The target was Cfr, a bacterial methyltransferase of large-subunit ribosomal RNA: MPESTCVYDVEGVERLRRALRLDPMEVKAFRKGLFKKFRPTSEVLHEFPGGDRLRVHPLTLFRRVDSAIDGATKLLFQTSTGMLIESVILRIGTGRTTLCVSSQIGCAAACSFCATGKMGIARNLSAAEILDQFLQASQIVAGEGEGATIRNLVFMGMGEPLHNEMELVTAIERLTSADFFHHPPSKIIVSTVGIADGMRRLAERFPKVNLALSLHSVRTEVRERLIPVGRRYPLPELRETIRGLNDRFGATVMIEYLLLGGVNDSLEDARELAEWLRGLQVHVNLIPYNPIDEAPELVGSPPETREAFANVLKSAGYKTTTRYSLGGDIEAACGQLVRHENRIRAMSAVGTTVPLTLSE

The starting design was an 88-residue minibinder: SVEETVEKFFKLAKVFEKLKDYKLQIEAVWDLLALMYVLIEDRDFTKEEKKEAKRLKEDLQIALYYPPEEFKEISRKVIKEFEELLKR

Predicted complex (target, then binder):
């Protein structure tokens, strides 16, 4: 029985091409149609002589929700196991469309400010599932007008990307390959809670891909409260990792700092952060916090407090920006739908991969 | 039901003890975390028990970031503590 071949499997596609005795240009044509032109999949597969032997989309679009107030579109995809992930198209008014992608179904980092992390239902996405978020979102954006494309790709969705390092690396290889998407590495950002050894490996493999560190405090007790994985990757190691990236690659590391009222937003916190960053090449990105039901004790900092915090960093010589989220009108409903569906499917999947009883 | 979920937890905890394959151990922990999530929401824990249950679930989540030997040891301890909590 002929099996379908994943379009991202270079050797599998070459075996199919040879089996069908096709000119190599046939493969180039379907890849260009999908990965450069973002044409409708059915049209591209119809034109390729082995199209019925290709597997393109491991993800099924379960739901699309467009913001009524800004340029955000959430795409809820169903994975092969039936669980849902989110991708977010962010249309910024200058035409710089950004896609936020998920790397895992859920997240094991247990960050106190993240509803997905508190749920703790996670599985790694395959490289094909990571890539298909970009493919399907790009096909949608291409349909919105001539020349519309996704310019920026950020791994800031569900999951910790460096906890899924092998699949992430394969996905980035395909994203940046001239045979596939040919996306500029400088337009990819990988955000991490600070898996230090993974940060070093990623930078060595893809020195032009940007790294962002979810730091949120330089006081050990506060950081471990906010990011429990910090017990495994302590602040001194993270600082030395940033220095190593600066020295070896000249790479500026983005420092993500979520401003939480009464937790990490004092002027003394800003001064301690400025001191901790001394000698490092960084760009500080301050993030106003939007409360979630799963963490009712956490509140956002007042605007005046955020401004004062930023001024301390700027006065110390650090490039400092503030990042506001989009899609606030659809965030809660989409997040609740994902958690509801994934709870049901995770519970029905219990015992399918690892049986509840061992038989002889 | 809550009773059914508790039963699945005990069964899977027993299986986890016998697993040698790291990939299967990871899969078992994901299933255990799903069961813990449901139990924390649905089981009639006291306030102190719910706080302890949430801490144990957090510890199991974090175990996934440790090398295989440490992961297994941490997970075993956390799973045992959660079983003790369920027996109250």
């Amino acid at each position: 029985m002929p099996e379908s071949t994943c379009v991202y499997d270079v050797e599998g596609v070459e075996r199919l091409r040879r089996a069908l005795r096709l000119d190599p240009m046939e493969v180039k044509a379907f890849r260009k149609g999908l990965f450069k032109k973002f044409r409708p999949t059915s049209e591209v597969l119809h034109e390729f002589p082995g199209g019925d032997r290709l597997r393109v989309h491991p993800l099924t679009l379960f739901r699309r929700v467009d913001s009524a107030i800004d340029g955000a579109t959430k795409l809820l995809f169903q994975t092969s196991t039936g669980m849902l992930i989110e991708s977010v198209i962010l249309r910024i008014g200058t035409g710089r469309t950004t896609l936020c992608v998920s790397s895992q179904i859920g997240c094991a980092a247990a960050c106190s400010f993240c509803a997905t992390g508190k749920m703790g239902i996670a599985r790694n996405l395959s490289a094909a599932e990571i890539l298909d978020q970009f493919l399907q979102a790009s096909q949608i954006v291409a349909g919105e007008g001539e020349g519309a494309t996704i310019r920026n790709l950020v791994f800031m969705g569900m999951g910790e990307p460096l906890h899924n390092e092998m699949e992430l690396v394969t996905a980035i290889e395909r994203l940046t390959s001239a045979d596939f998407f040919h996306h500029p590495p400088s337009k990819i950002i990988v955000s991490t809670v600070g898996i230090a050894d993974g940060m070093r490996r990623l930078a060595e493999r893809f020195p032009k891909v940007n790294l962002a560190l979810s730091l949120h405090s330089v006081r050990t007790e506060v950081r471990e409260r906010l990011i429990p994985v910090g017990r495994r990757y302590p602040l001194p190691e993270l600082r030395e990792t940033i220095r190593g990236l600066n020295d070896r690659f000249g790479a500026t590391v983005m420092i993500e700092y979520l401003l939480l009222g009464g937790v990490n937003d004092s002027l003394e916190d800003a001064r301690e952060l400025a001191e901790w960053l001394r000698g490092l090449q960084v760009h500080v990105n301050l993030i106003p916090y939007n409360p979630i039901d799963e963490a009712p004790e956490l509140v956002g900092s007042p605007p005046e407090t955020r401004e004062a915090f930023a001024n301390v960093l700027k006065s110390a010589g650090y490039k400092t920006t503030t990042r506001y989220s989009l899609g606030g009108d659809i965030e809660a409903a989409c997040g609740q739908l994902v958690r509801h569906e994934n709870r049901i499917r995770a519970m029905s999947a219990v015992g399918t991969t690892v049986p509840l009883t061992l038989s002889e | 039901s809550v009773e059914e979920t508790v039963e699945k937890f005990f069964k899977l905890a027993k299986v986890f003890e016998k697993l040698k394959d790291y990939k299967l151990q990871i899969e078992a922990v994901w299933d255990l975390l799903a069961l813990m999530y449901v139990l924390i929401e649905d089981r009639d824990f006291t306030k102190e028990e719910k706080k302890e249950a949430k801490r144990l679930k957090e510890d199991l989540q974090i175990a996934l970031y440790y090398p295989p030997e440490e992961f297994k040891e941490i997970s075993r301890k956390v799973i045992k503590e959660f079983e003790e909590l369920l027996k109250r």

Binder helices 1 and 2 lay along Cfr's C-terminal stretch, Arg343 to Leu358. Helix 2 also reached Met119 to Arg123, while helix 3 met the surface around Ala108, His163 and Pro228. Throughout, residues numbered above 100 are the target's and the rest are the binder's. All structures and binding outcomes were computational estimates, and none was measured.

## Trial 1: Tyr65→Phe

Tyr65 lay against Ala108, Ala109, His163, Ile195 and Val229, and hydrogen-bonded to the Ala109 backbone. With phenylalanine there, the binder was predicted to bind more tightly and became the working design. Phe65 lost that bond but kept the packing, reached Tyr233, and bonded to Arg232 through its own backbone. This largely nonpolar pocket probably suited a ring without a hydroxyl.

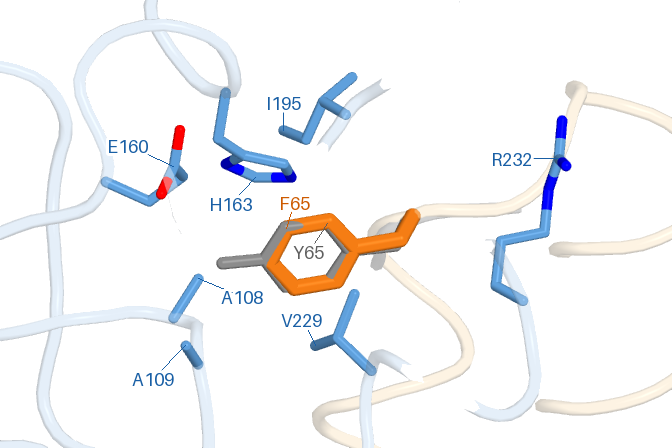
Tyr65→Phe near Ala109, His163 and Ile195, with the old side chain gray, the new one orange and target residues blue. The close-ups each come from a single predicted structure, whose polar contacts are dashed; the text goes by what most predictions agree on, which may be fewer bonds.

## Trial 2: Lys18→Leu, Trp30→Gln, Gln61→Glu

Lys18 touched Leu358, Trp30 covered Ala122, Arg123 and His163, and Gln61 hydrogen-bonded to the backbones of Ala108 and Gly117. The variant was inferior by the score and was dropped. Leu18 kept its contact, Gln30 traded some packing for a bond to Ala122, and Glu61 lost the backbone bonds. Glutamate cannot donate hydrogen bonds to carbonyls, which may explain part of the decline.

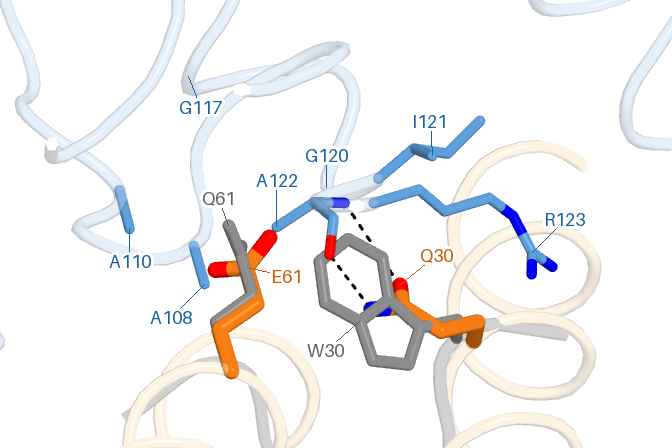
Gln61→Glu and Trp30→Gln beside Cfr's Ala108, Gly117, Ala122 and Arg123.

## Trial 3: Thr5→Trp

Thr5, in helix 1, only grazed Met347. Tryptophan left predicted binding about the same, so threonine stayed. The indole did rest on Met347, but this peripheral contact apparently added little.

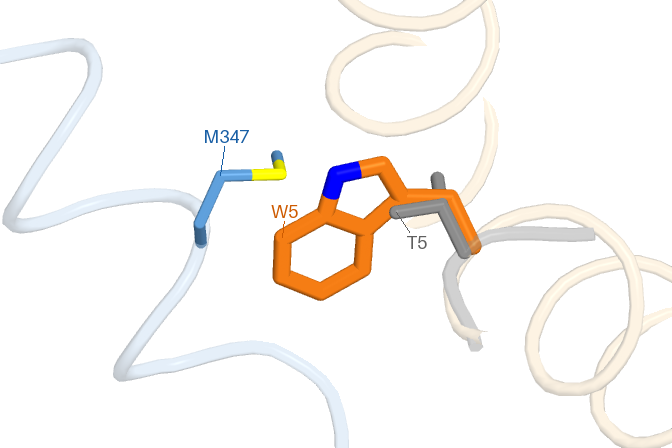
Thr5→Trp beside Cfr's Met347.

## Trial 4: Leu24→Pro, Gln61→Thr, Tyr66→Arg

Leu24 touched Val354, Gln61 bonded to the target backbone, and Tyr66, in the loop after helix 3, leaned on Arg232. This combination was predicted to bind far more weakly and was discarded. Pro24 scarcely reached Val354, Thr61 lost the backbone bonds, and Arg66 brought positive charge close to Arg232. Helix strain, shorter reach and repulsion could each have contributed.

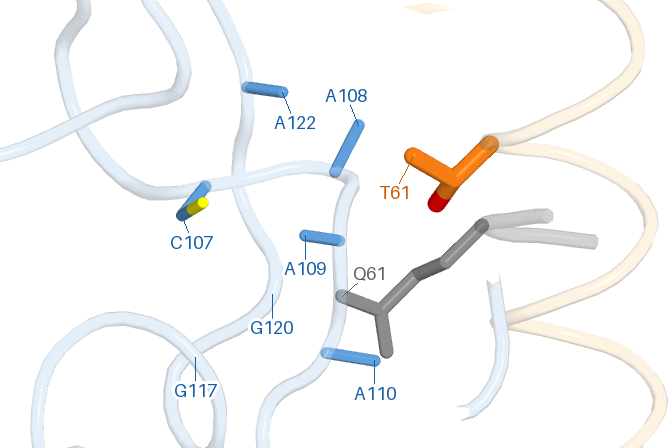
Gln61→Thr among Cfr's Cys107 to Ala110 and Gly117.

## Trial 5: Asp42→Tyr

Asp42, in helix 2, formed a salt bridge with Arg343. The tyrosine variant was roughly equal by the score and was not adopted. Tyr42 hardly met Arg343, so the bridge seemed dispensable, perhaps because Glu41 could pair with the same arginine.

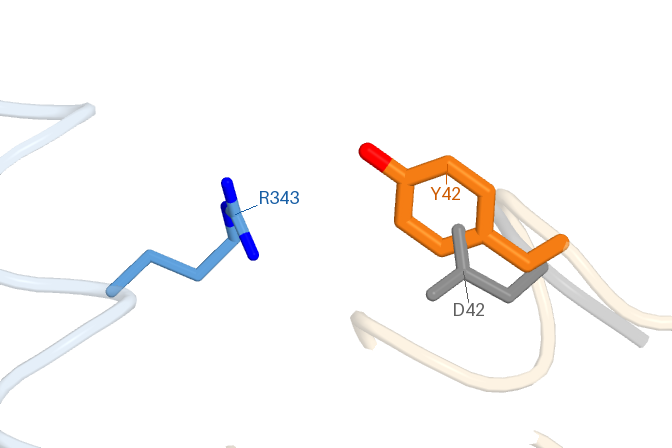
Asp42→Tyr beside Cfr's Arg343.

## Trial 6: Trp30→Tyr, Leu32→Ile, Ile62→Val

Trp30 lay on Ala122, Arg123 and His163, Leu32 had no lasting target contact, and Ile62 touched Pro228. The result was superior by the score, and all three edits entered the working design. Tyr30 lay along Ile121, Ala122 and Arg123, Ile32 stayed off the interface, and Val62 still met Pro228. Phe65 also gained contact with Glu160. The smaller ring at position 30 may have fitted the target loop better, though no edit was tested alone.

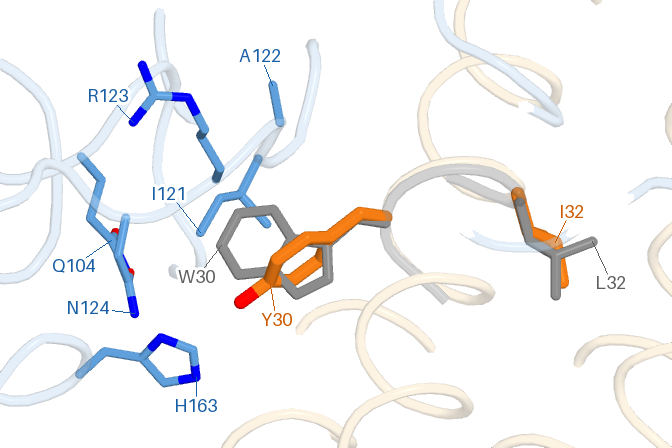
Trp30→Tyr and Leu32→Ile, with Cfr's Ile121 to Asn124 and His163.

## Trial 7: Leu33→Met, Asp42→Phe, Leu64→Phe

Leu33 brushed Met119 and Ile121, Asp42 paired with Arg343, and Leu64 touched Ala108 while its backbone bonded to His163. Predicted binding was much weaker, and the working design stood. Met33 reached Gly120, Phe42 lost the salt bridge, and Phe64 kept leucine's contacts. Nearby, the Gln61–Ala108 and Phe65–Arg232 bonds disappeared. Since losing the bridge had been tolerated in trial 5, added bulk at 33 or 64 may have unsettled helix 3.

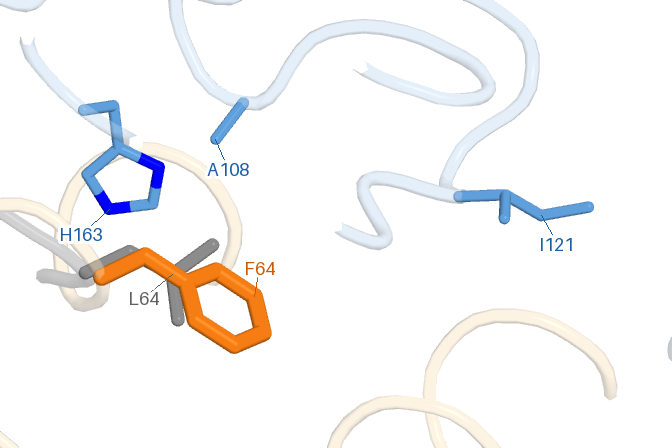
Leu64→Phe near Cfr's Ala108, Ile121 and His163.

## Trial 8: Lys11→Leu, Gln61→Leu, Phe65→Pro

Lys11 rested on Leu356, Gln61 bonded to the backbones of Cys107, Ala108 and Gly117, and Phe65 filled its pocket. Far inferior by the score, this variant was set aside. Leu11 still touched Leu356, but Leu61 offered only packing, and Pro65 reached just Ala108 and His163. The lost bonds and the largely vacated pocket were plausible causes.

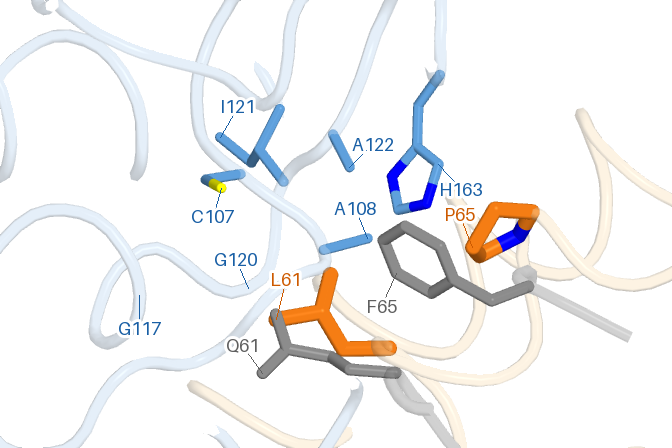
Gln61→Leu and Phe65→Pro near Cfr's Cys107, Ala108, Gly117 and His163.

## Trial 9: Glu27→Ser, Leu64→His, Phe65→Gln

Glu27 touched Thr353, while Leu64 and Phe65 made a nonpolar patch against Ala108 and the adjoining pocket. The edited binder was predicted to bind much more weakly and was not kept. Ser27 retained its contact, His64 only skimmed Asn124 and His163, and Gln65 hydrogen-bonded to His163 but left the rest of the pocket. New polar contacts probably could not replace the buried hydrophobic surface.

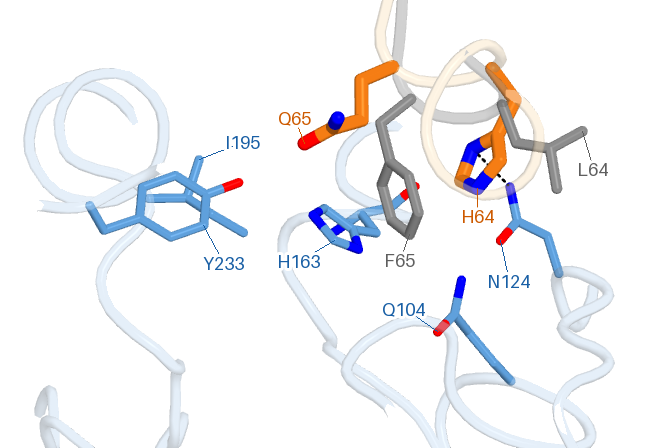
Phe65→Gln and Leu64→His near Cfr's Asn124, His163 and Ile195, with the old binder overlaid on the new pose.

## Trial 10: Lys11→Glu, Glu27→Tyr

Lys11 and Glu27 met the target's tail at Leu356 and Thr353, respectively. The pair of edits proved inferior by the score and was rejected. Tyr27 still touched Thr353, but Glu11 nearly lost Leu356, and Val15 parted from Thr357. Glutamate's shorter hydrocarbon stem may have supported the tail less well than lysine's.

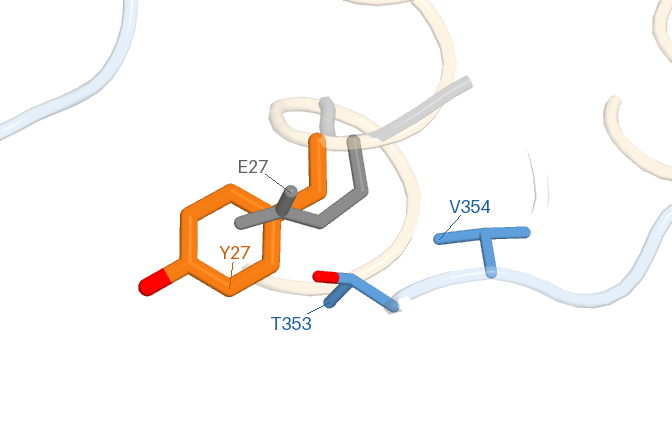
Glu27→Tyr beside Cfr's Thr353 and Val354.

## Trial 11: Leu12→Ile, Lys57→Leu

Leu12 touched Leu356, and Lys57 hydrogen-bonded to the Lys118 backbone. Weaker binding was predicted, so neither edit went forward. Ile12 added contact with Val354, whereas Leu57 made no persistent contact. The Asp42 salt bridge and the Gln61–Ala108 and Phe65–Arg232 bonds also vanished. Lysine's amino group may have helped to position helix 3.

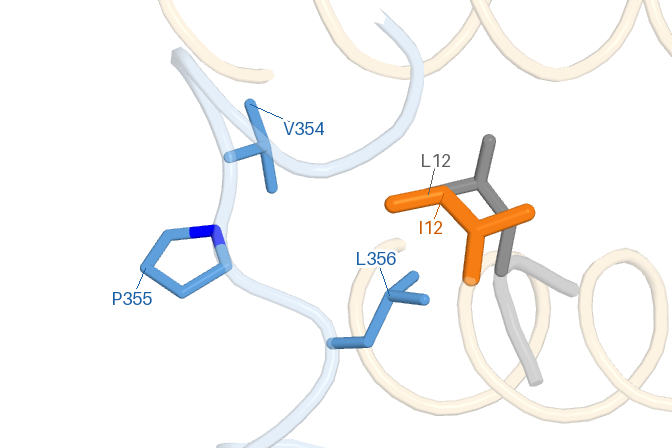
Leu12→Ile beside Cfr's Val354, Pro355 and Leu356.

## Trial 12: Glu27→Gln, Ala34→Ile

In helix 2, Glu27 lay against Thr353, and Ala34 scarcely reached Ala346 and Met347. This variant was predicted to bind more tightly and became the working design. Gln27 kept Thr353, added Val354 and hydrogen-bonded to the Ala122 backbone. Ile34 nestled among Met119, Ala346, Met347 and Val350. The new amide bond partner, the filling of a hydrophobic hollow, or both could explain the gain.

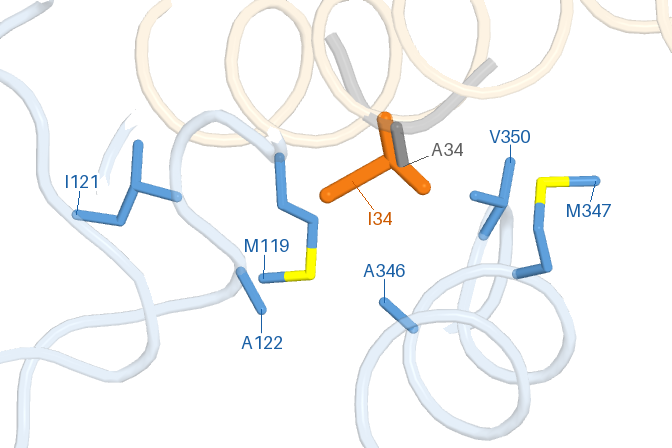
Ala34→Ile among Cfr's Met119, Ala346, Met347 and Val350.

## Trial 13: Tyr30→Gln, Tyr66→Asp

Tyr30 covered Ile121 to Arg123, and Tyr66 lay against Arg232. The variant was markedly inferior by the score, and both tyrosines stayed. Gln30 bonded to the Ala122 backbone but lost the ring's packing, while Asp66 formed a salt bridge with Arg232. These polar gains, which compete with water, apparently did not repay the loss of the rings.

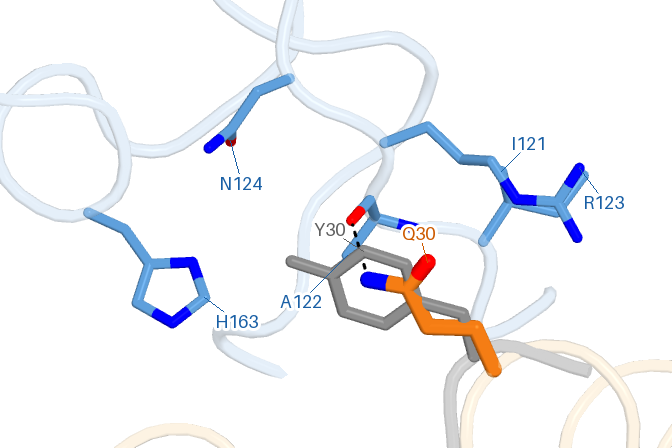
Tyr30→Gln beside Cfr's Ile121, Ala122 and Arg123.

## Trial 14: Asp59→Glu, Tyr66→Leu

Asp59 formed a salt bridge with Arg231, next to Tyr66 on Arg232. With these edits the binder was predicted to bind more weakly, and they were dropped. Glu59 made no stable contact despite keeping the charge, Leu66 only brushed Arg232, and the Phe65–Arg232 bond was lost. Side-chain length and shape probably mattered at this arginine pair.

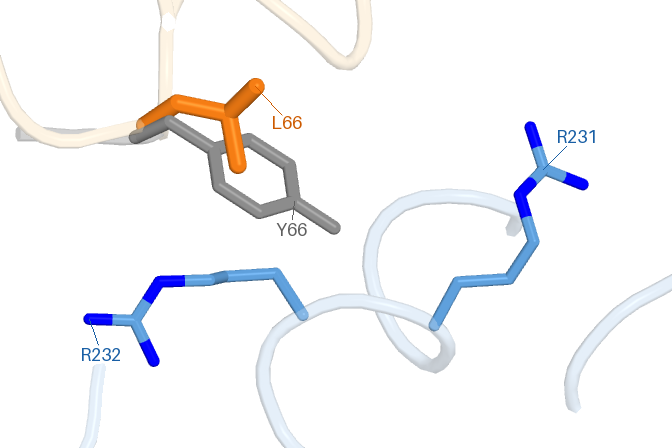
Tyr66→Leu beside Cfr's Arg231 and Arg232.

## Trial 15: Ile34→Leu, Tyr66→Leu

Ile34 touched Met119, Ala346, Met347 and Val350, and Tyr66 met Arg232. By the score this variant was inferior, leaving the working design unchanged. Leu34 gained Ala122 but lost Met347 and Val350, and Leu66 again made little contact. Tyr66→Leu was shared with trial 14 and may have contributed to both declines, so the effect of Leu34 remained uncertain.

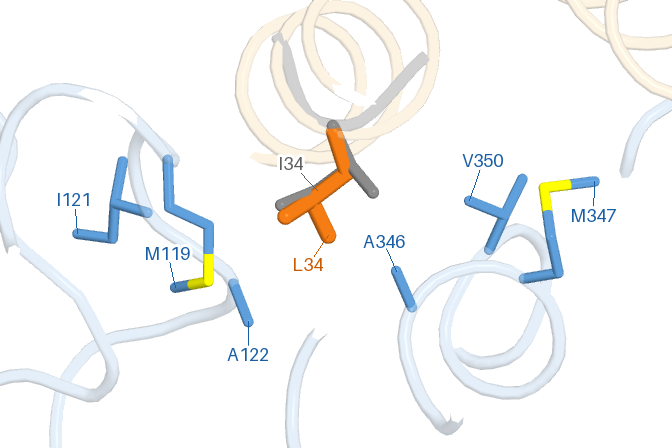
Ile34→Leu among Cfr's Met119, Ala122, Met347 and Val350.

## The final design

The best design came from trial 12 and carried Glu27→Gln, Trp30→Tyr, Leu32→Ile, Ala34→Ile, Ile62→Val and Tyr65→Phe. It was predicted to bind far more tightly than the start, through a confidently modelled interface.

Its sequence was: SVEETVEKFFKLAKVFEKLKDYKLQIQAVYDILILMYVLIEDRDFTKEEKKEAKRLKEDLQVALFYPPEEFKEISRKVIKEFEELLKR

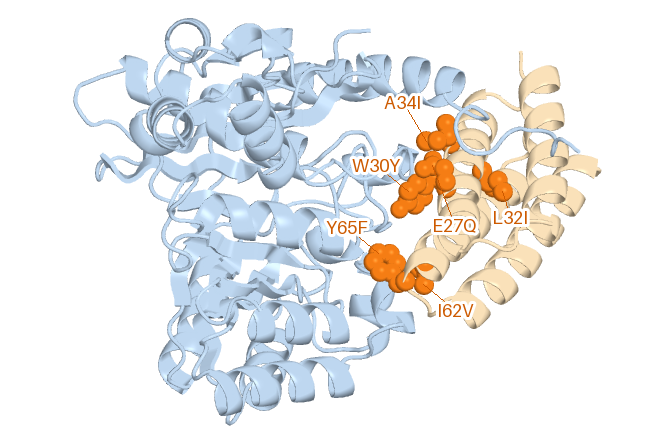
The final complex, with Cfr pale blue, the binder pale orange and side chains that differ from the start as orange spheres.

## What the predictions favored

In helix 3, the predictions favored phenylalanine at 65, in the pocket lined by His163, Ile195 and Val229; this was the only gain traced to a single edit. The best designs also kept Gln61 and Lys57 to bond with the target backbone, leucine at 64, and Asp59 and Tyr66 facing Arg231 and Arg232.

In helix 2, they favored an amide at 27, tyrosine at 30 along Ile121 to Arg123, and isoleucine at 34 between Met119 and Met347. Helix 1 supported the target's tail with the nonpolar parts of Lys11, Leu12 and Val15.

The changes to avoid, all inferred from combined edits, were replacing the amide at 61, removing the rings at 30, 65 or 66, putting bulkier or polar residues at 64, and placing positive charge beside Arg232. Large aromatics at 5 and 42 brought no predicted benefit.